Client: The target is a bacterial PTS EIIB type-4 domain-containing protein, and the binder is a 72-residue minibinder.

Target: MIEATRVDYRLLHGQVAVSWTSVLGADCLLLVSDTVKDDPLRMNALKLAKPAGVKVVVKNTKEAVEALKSGVTDKYKLFIICENLEIAKVIMEATGEKELNIGNTPYREGTKQYGKSAHLLPQEEQLVREMMESGKNLFIQMVPTEKKIKCEGLF

Starting design: MKKEKLSREQIISVIEYAMGDSYINIKGKRYLVSNILEKRNKTEEYKDAFEEMLKIYFEKFEEAQNFAKLEL

Computed backbone of the complex, before any changes:
């Protein structure tokens, strides 16, 4: 059962990822990235950040969709963390999940900041709008103790 | 050769990327990891905290489980 879906460009890091894992009661983390497996420093960072007693699986977008559609993940309390909004849109469409946490996106030239941790390009704002138009509830929240910022009406 | 050892600089980069916004307890005192990394050469306290942090994370890194594949 999918407990939550989140966008976080660092995927799994520090106390932020651990706190969400605990609050959600997740026993398996699915990290979705098309690039992280080719970056040894990022893979080592994921190993360092892994919570004790929780399975962590890294898959590219295609592999993640195949796993989620196959039902092999159904036995887990699954937390899905997508590297970016493009991946998240694909995952949300494949799973039919209704909510997406935009948790952590990087500053880049041309981004506009929303809350403490979300920086969005105009084309990323459009992705959010498209998902909301399809009935998804998107919100910005870095850590569980922060107030959710609903994306509806935000741009 | 299958054993890859990270250089000290690589370990610092990994710790900053993965744990920089986290806290660590060293000799009964709580530190922000990014502060240890920033101040590692500034005082004897932070030099000592940095070396202890490296020991903790190096041991944890060696004990880190392989990422599990999703099981059927």
């Amino acid at each position: 059962m999918i407990e939550a879906t989140r966008v976080d460009y660092r995927l799994l890091h520090g106390q932020v990822a651990v706190s969400w894992t605990s609050v959600l009661g997740a026993d398996c983390l699915l990290l979705v990235s098309d690039t992280v497996k080719d970056d040894p420093l990022r893979m080592n960072a994921l190993k360092l950040a892994k919570p004790a007693g929780v399975k962590v699986v890294v898959k590219n977008t295609k592999e993640a969709v195949e796993a989620l559609k196959s039902g092999v993940t159904d036995k887990y309390k699954l937390f899905i963390i997508c590297e970016n909004l493009e991946i998240a849109k694909v995952i949300m469409e494949a799973t039919g999940e209704k909510e997406l946490n935009i948790g952590n996106t990087p500053y880049r030239e041309g981004t506009k900041q929303y809350g403490k941790s979300a920086h969005l390009l105009p084309q990323e704002e459009q992705l959010v709008r498209e998902m909301m138009e399809s009935g998804k509830n998107l919100f910005i929240q870095m850590v569980p103790t922060e107030k959710k910022i609903k994306c509806e009406g935000l741009f | 050769m299958k054993k890859e050892k990270l250089s000290r600089e690589q370990i610092i980069s990994v710790i900053e990327y993965a744990m920089g916004d986290s806290y660590i307890n060293i000799k009964g005192k709580r530190y922000l990891v990014s502060n240890i990394l920033e101040k590692r050469n500034k005082t004897e306290e932070y030099k000592d905290a940095f070396e202890e942090m490296l020991k903790i994370y190096f041991e944890k890194f060696e004990e880190a489980q392989n990422f599990a594949k999703l099981e059927l």

How does the binder sit?

Consultant: Every structure and binding outcome here is computed, not measured. The binder's first helix lays V14, Y17, A18 and M19 against a target helix bearing L41, A45 and L48. Just beyond, binder D21 forms a salt bridge with target R10. The binder's third helix brings Y57, K60, F61 and A64 around target N44, K47 and L48, and its tail follows a target strand.

Client: In the first step, does binder substitution D21→Y help or harm binding?

Consultant: It harms predicted binding. Tyrosine cannot replace this loop aspartate's charge pairing with target R10, a likely cause, though the variant cannot be placed reliably. The starting design remains the incumbent, the best so far.

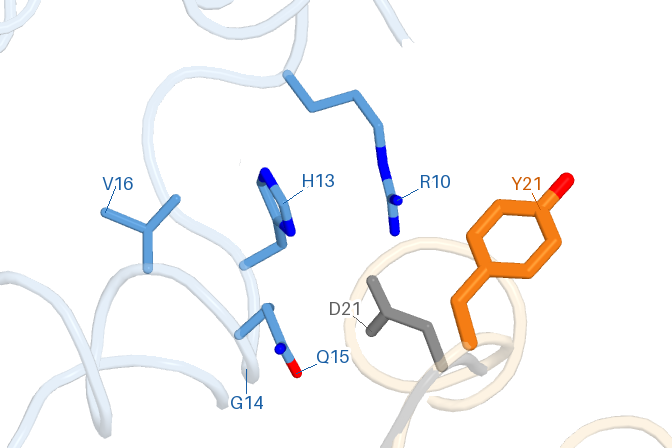
D21→Y near target R10, H13 and Q15, with the old side chain gray, the new one orange and target residues blue. In every panel, a dashed line is a polar contact in that particular model; the text goes by what most predictions agree on, which may be fewer bonds.

Client: Does F67→W gain or lose affinity?

Consultant: Neither; predicted affinity is about the same. Both rings at this tail position touch target L46, K47 and V56, while tryptophan trades target M43 for K50 and V58. The exchange appears even, and F67 stays.

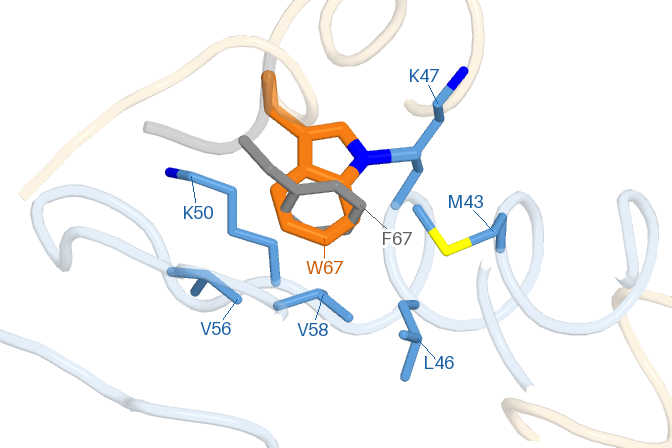
F67→W among target M43, L46, K47, K50, V56 and V58.

Client: Is D21→W a stronger or weaker binder than the incumbent?

Consultant: Much weaker, as modelled. No dependable placement emerges, but tryptophan, like tyrosine, lacks the negative charge that suits target R10.

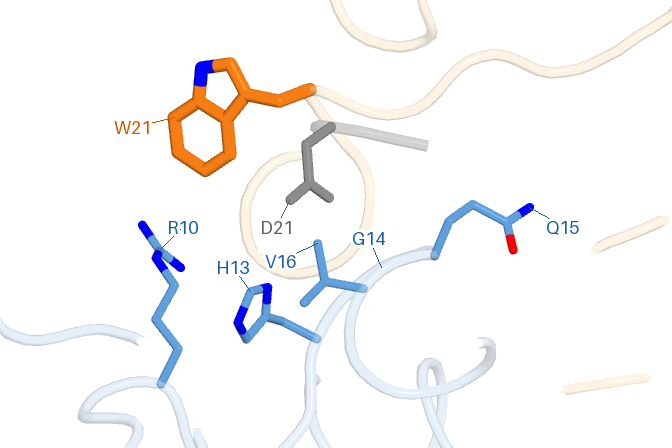
D21→W beside target R10, H13, G14 and Q15.

Client: Is M19→F deleterious?

Consultant: No, it is predicted to be advantageous. Methionine in the first helix touches target G14 and L48; phenylalanine keeps both and reaches A49. The rigid ring probably fills this nonpolar patch better, although binder S22 loses its hydrogen bond to target Q15. F19 is carried forward.

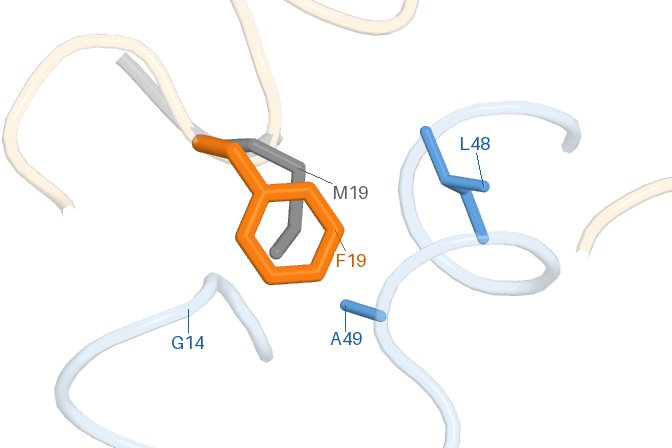
M19→F with target G14, L48 and A49.

Client: Does E59→K weaken or strengthen the grip?

Consultant: The modelled grip is essentially unchanged. Neither residue at this third-helix position keeps contact with the target, which may be why reversing the charge matters so little. E59 stays.

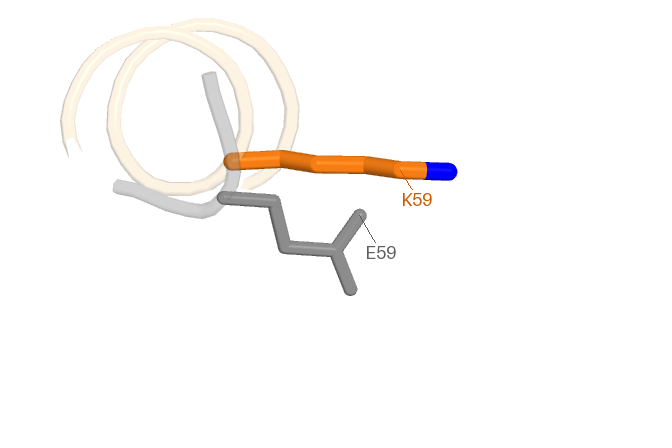
E59→K, with no target residue near enough to draw.

Client: Does Y17→R help or harm?

Consultant: It helps, by prediction. This first-helix position keeps its backbone hydrogen bond to target R10 and its contact with A45, and arginine now lies against target L41. The binder shifts, bringing its Q10 onto target L41 and its A18 and F58 onto L48. That packing may outweigh having a positive charge near target R42. R17 joins F19 in the incumbent.

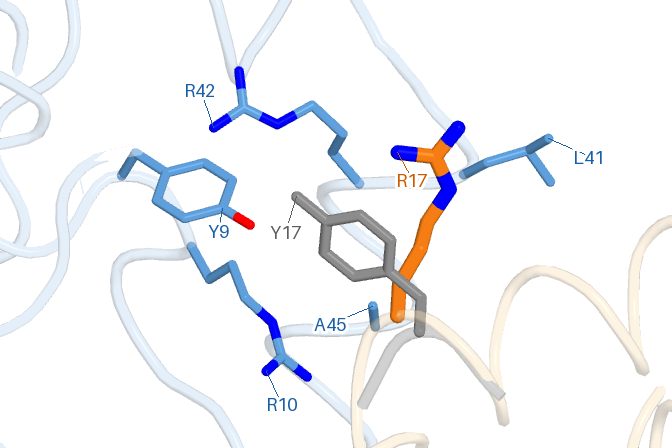
Y17→R among target R10, L41, R42 and A45.

Client: Does L6→H gain or lose affinity?

Consultant: It loses a great deal of predicted affinity. Leucine in the binder's opening loop only grazes target L41 and N44, and histidine makes no lasting contact. Such light contacts hardly explain the loss; leucine might also support the binder's own fold.

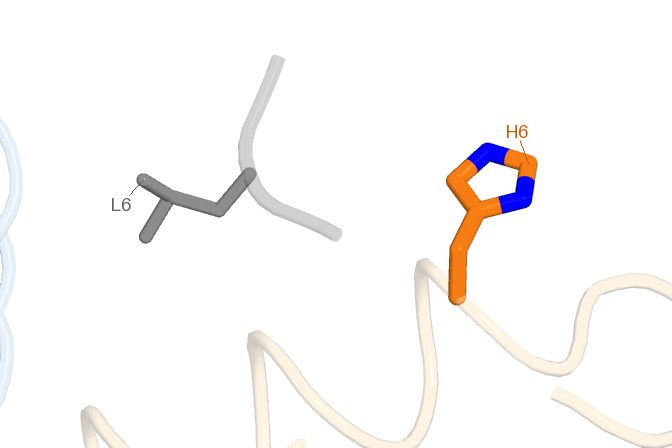
L6→H, with the old binder overlaid on the new pose and no target residue in range.

Client: Is A18→F stronger or weaker?

Consultant: Far weaker in the prediction. Alanine nestles against target A45 and L48 while its backbone hydrogen-bonds to that of target G14. Phenylalanine instead meets target R10, L41, R42 and A45 in a shifted pose, and binder R17 loses its bond to R10. The ring seems too large for the original close approach.

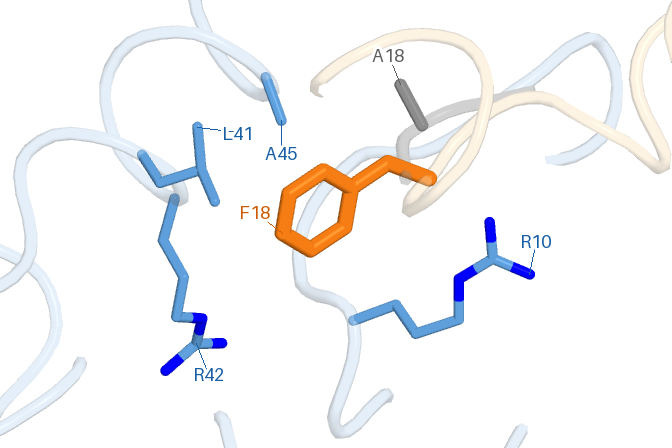
A18→F near target R10, L41, R42 and A45, with the old binder overlaid on the new pose.

Client: Is A68→I deleterious?

Consultant: Yes, it is predicted to be. In the incumbent, this tail alanine just brushes target N44 and K47. Isoleucine rests against K47 and K50, but the pose moves and binder F67 leaves target N44 and L48. More local contact need not improve the whole interface.

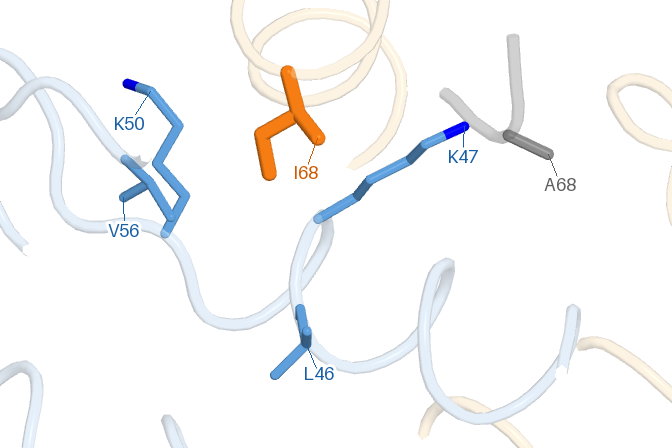
A68→I near target K47 and K50, with the old binder overlaid on the new pose.

Client: Does E71→W weaken or strengthen the grip?

Consultant: It weakens the computed grip. The tail glutamate skims target K47, whereas tryptophan skims K37, M43, V56 and V58 as the binder shifts. It plausibly gives up a favorable charge near lysine without burying its ring in return.

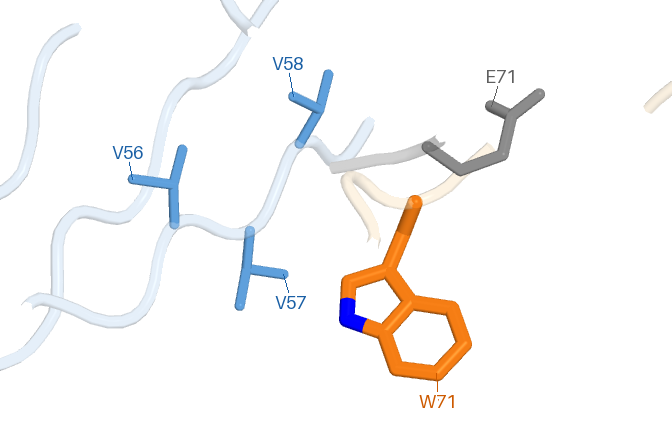
E71→W by target V56, V57 and V58, with the old binder overlaid on the new pose.

Client: Does A68→Q help or harm?

Consultant: It harms modelled binding. Glutamine finds no stable partner, the pose shifts, and binder F67 again leaves target N44 and L48. Since both a polar and a nonpolar replacement fare worse, alanine's small size may be what suits this spot.

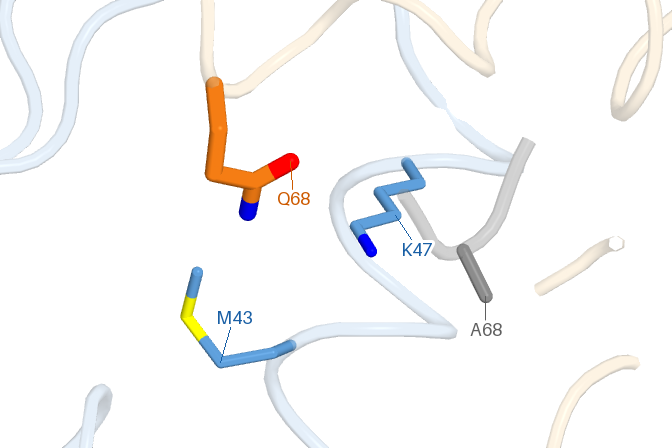
A68→Q near target M43 and K47, with the old binder overlaid on the new pose.

Client: Does F19→L gain or lose affinity?

Consultant: Predicted affinity falls sharply. Phenylalanine spans target G14, L48 and A49, but leucine reaches only L48, and the binder moves. Being hydrophobic is apparently not enough; the side chain also needs reach.

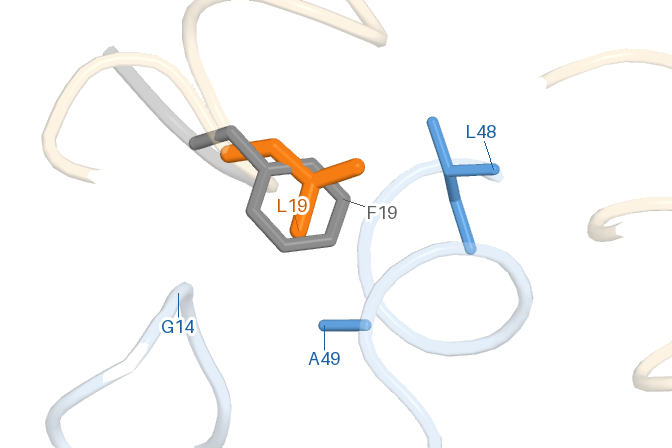
F19→L with target G14, L48 and A49.

Client: Is R17→W stronger or weaker than the incumbent?

Consultant: It is expected to be much weaker. Tryptophan keeps the backbone bond to target R10 but lies against Y9, R10 and R42 instead of L41 and A45, and the pose changes. Tyrosine also ranks below arginine, so a flexible chain reaching target L41 may fit better than a ring.

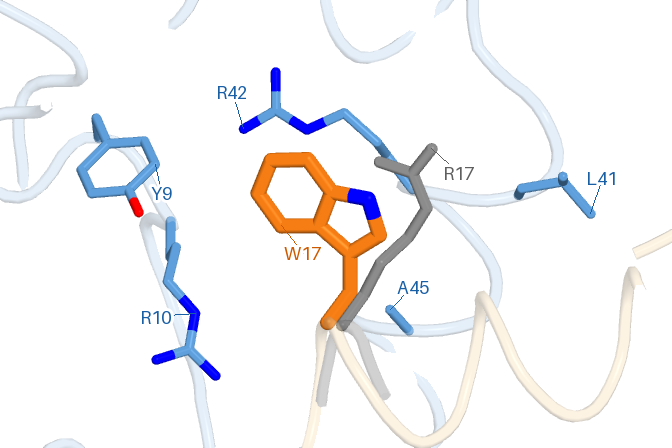
R17→W among target Y9, R10, L41, R42 and A45.

Client: Is I11→F deleterious?

Consultant: No, it improves predicted binding. Neither residue at this first-helix position steadily touches the target, so the effect is probably indirect. The binder resettles, and its K60 lies against target L48 and hydrogen-bonds to the backbone of L48 and K50. Binder F58 leaves target L48, as in several losing steps, so that loss alone is a poor explanation for them. The incumbent now carries F11, R17 and F19.

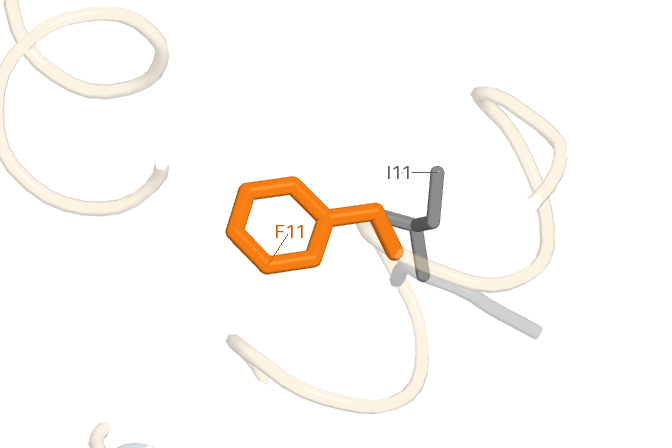
I11→F, with no target residue close enough to show.

Client: On this incumbent, does D21→W weaken or strengthen the grip?

Consultant: It greatly weakens the predicted grip. The salt bridge to target R10 gives way to a glancing touch, which supports the inference that the charge pair matters.

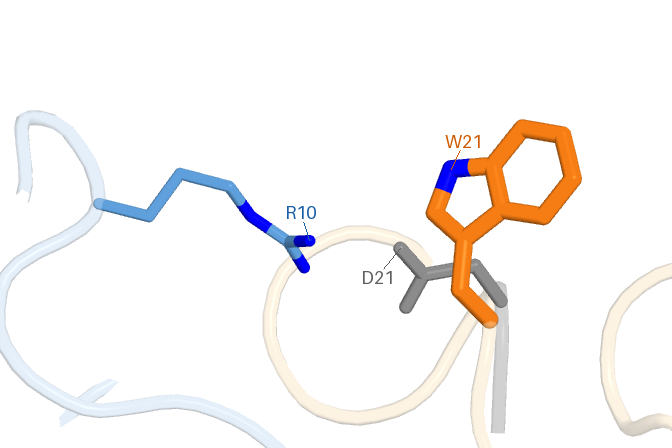
D21→W beside target R10.

Client: Does F19→L help or harm with F11 present?

Consultant: It harms computed binding, though less severely than before. Leucine again holds target L48 while losing G14 and A49, consistent with an underfilled patch.

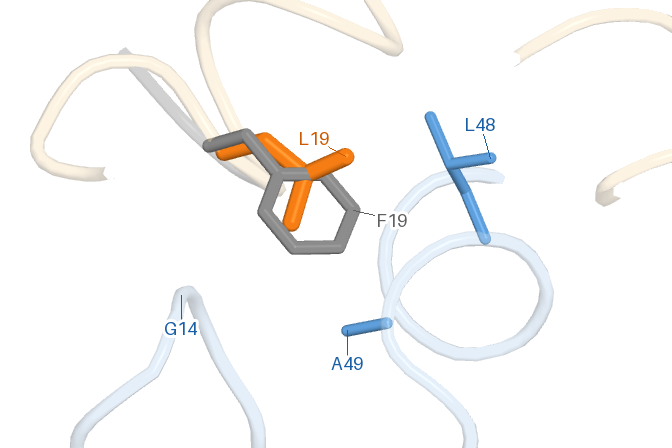
F19→L beside target G14, L48 and A49.

Client: Does F61→H gain or lose affinity?

Consultant: It loses heavily in predicted affinity. Phenylalanine in the third helix covers target N44, K47 and L48. Histidine offers only a hydrogen bond to N44, and binder K60 loses its bond to the backbone of target L48. The polar contact seems a poor trade for that nonpolar packing.

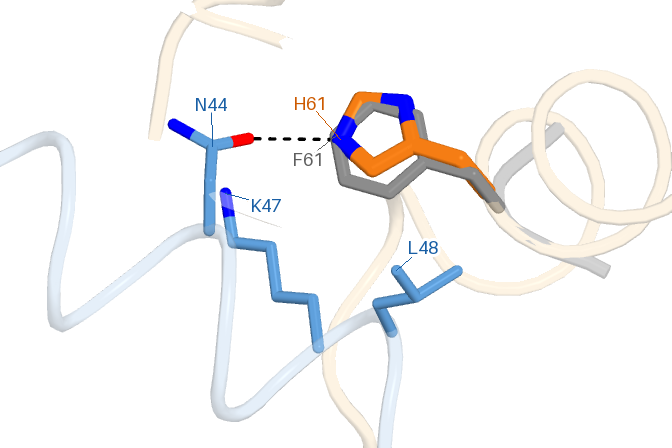
F61→H with target N44, K47 and L48.

Client: Which design ranks best overall?

Consultant: The one carrying I11→F, Y17→R and M19→F. It is predicted to bind far better than the start, and its interface is modelled with confidence.

Final design: MKKEKLSREQFISVIERAFGDSYINIKGKRYLVSNILEKRNKTEEYKDAFEEMLKIYFEKFEEAQNFAKLEL

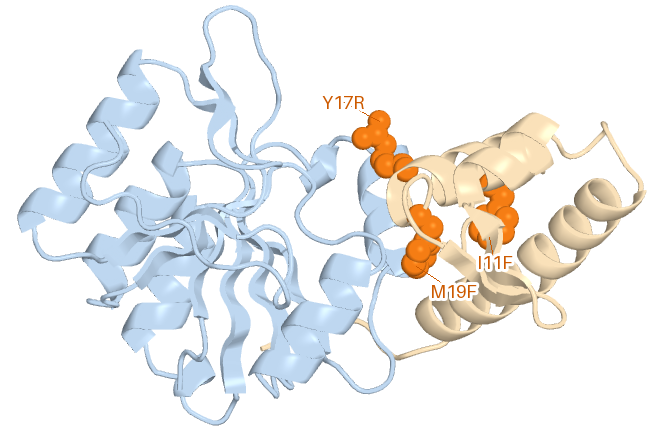
The final complex, with the target pale blue, the binder pale orange and side chains that differ from the start as orange spheres.

Client: What does this target want from a binder?

Consultant: The predictions favor nonpolar cover around target L48, flanked by polar anchors. On the binder, that means phenylalanine at 19 to span target G14, L48 and A49, and phenylalanine at 61 to cover N44, K47 and L48. They favor a small alanine at 18, where the backbone meets target G14, aspartate at 21 to pair with target R10, and arginine over either ring tried at 17. Phenylalanine at 11 appears to help indirectly, perhaps by positioning binder K60 against the target backbone. Binder V14 and Y57 add to the cover, though no substitution tests them.

The predictions disfavor aromatic replacements for D21, bulk at 18, leucine at 19, and histidine at 6 or 61. In the tail, tryptophan is tolerated at 67 but costly at 71, and both larger residues tried at 68 rank below alanine.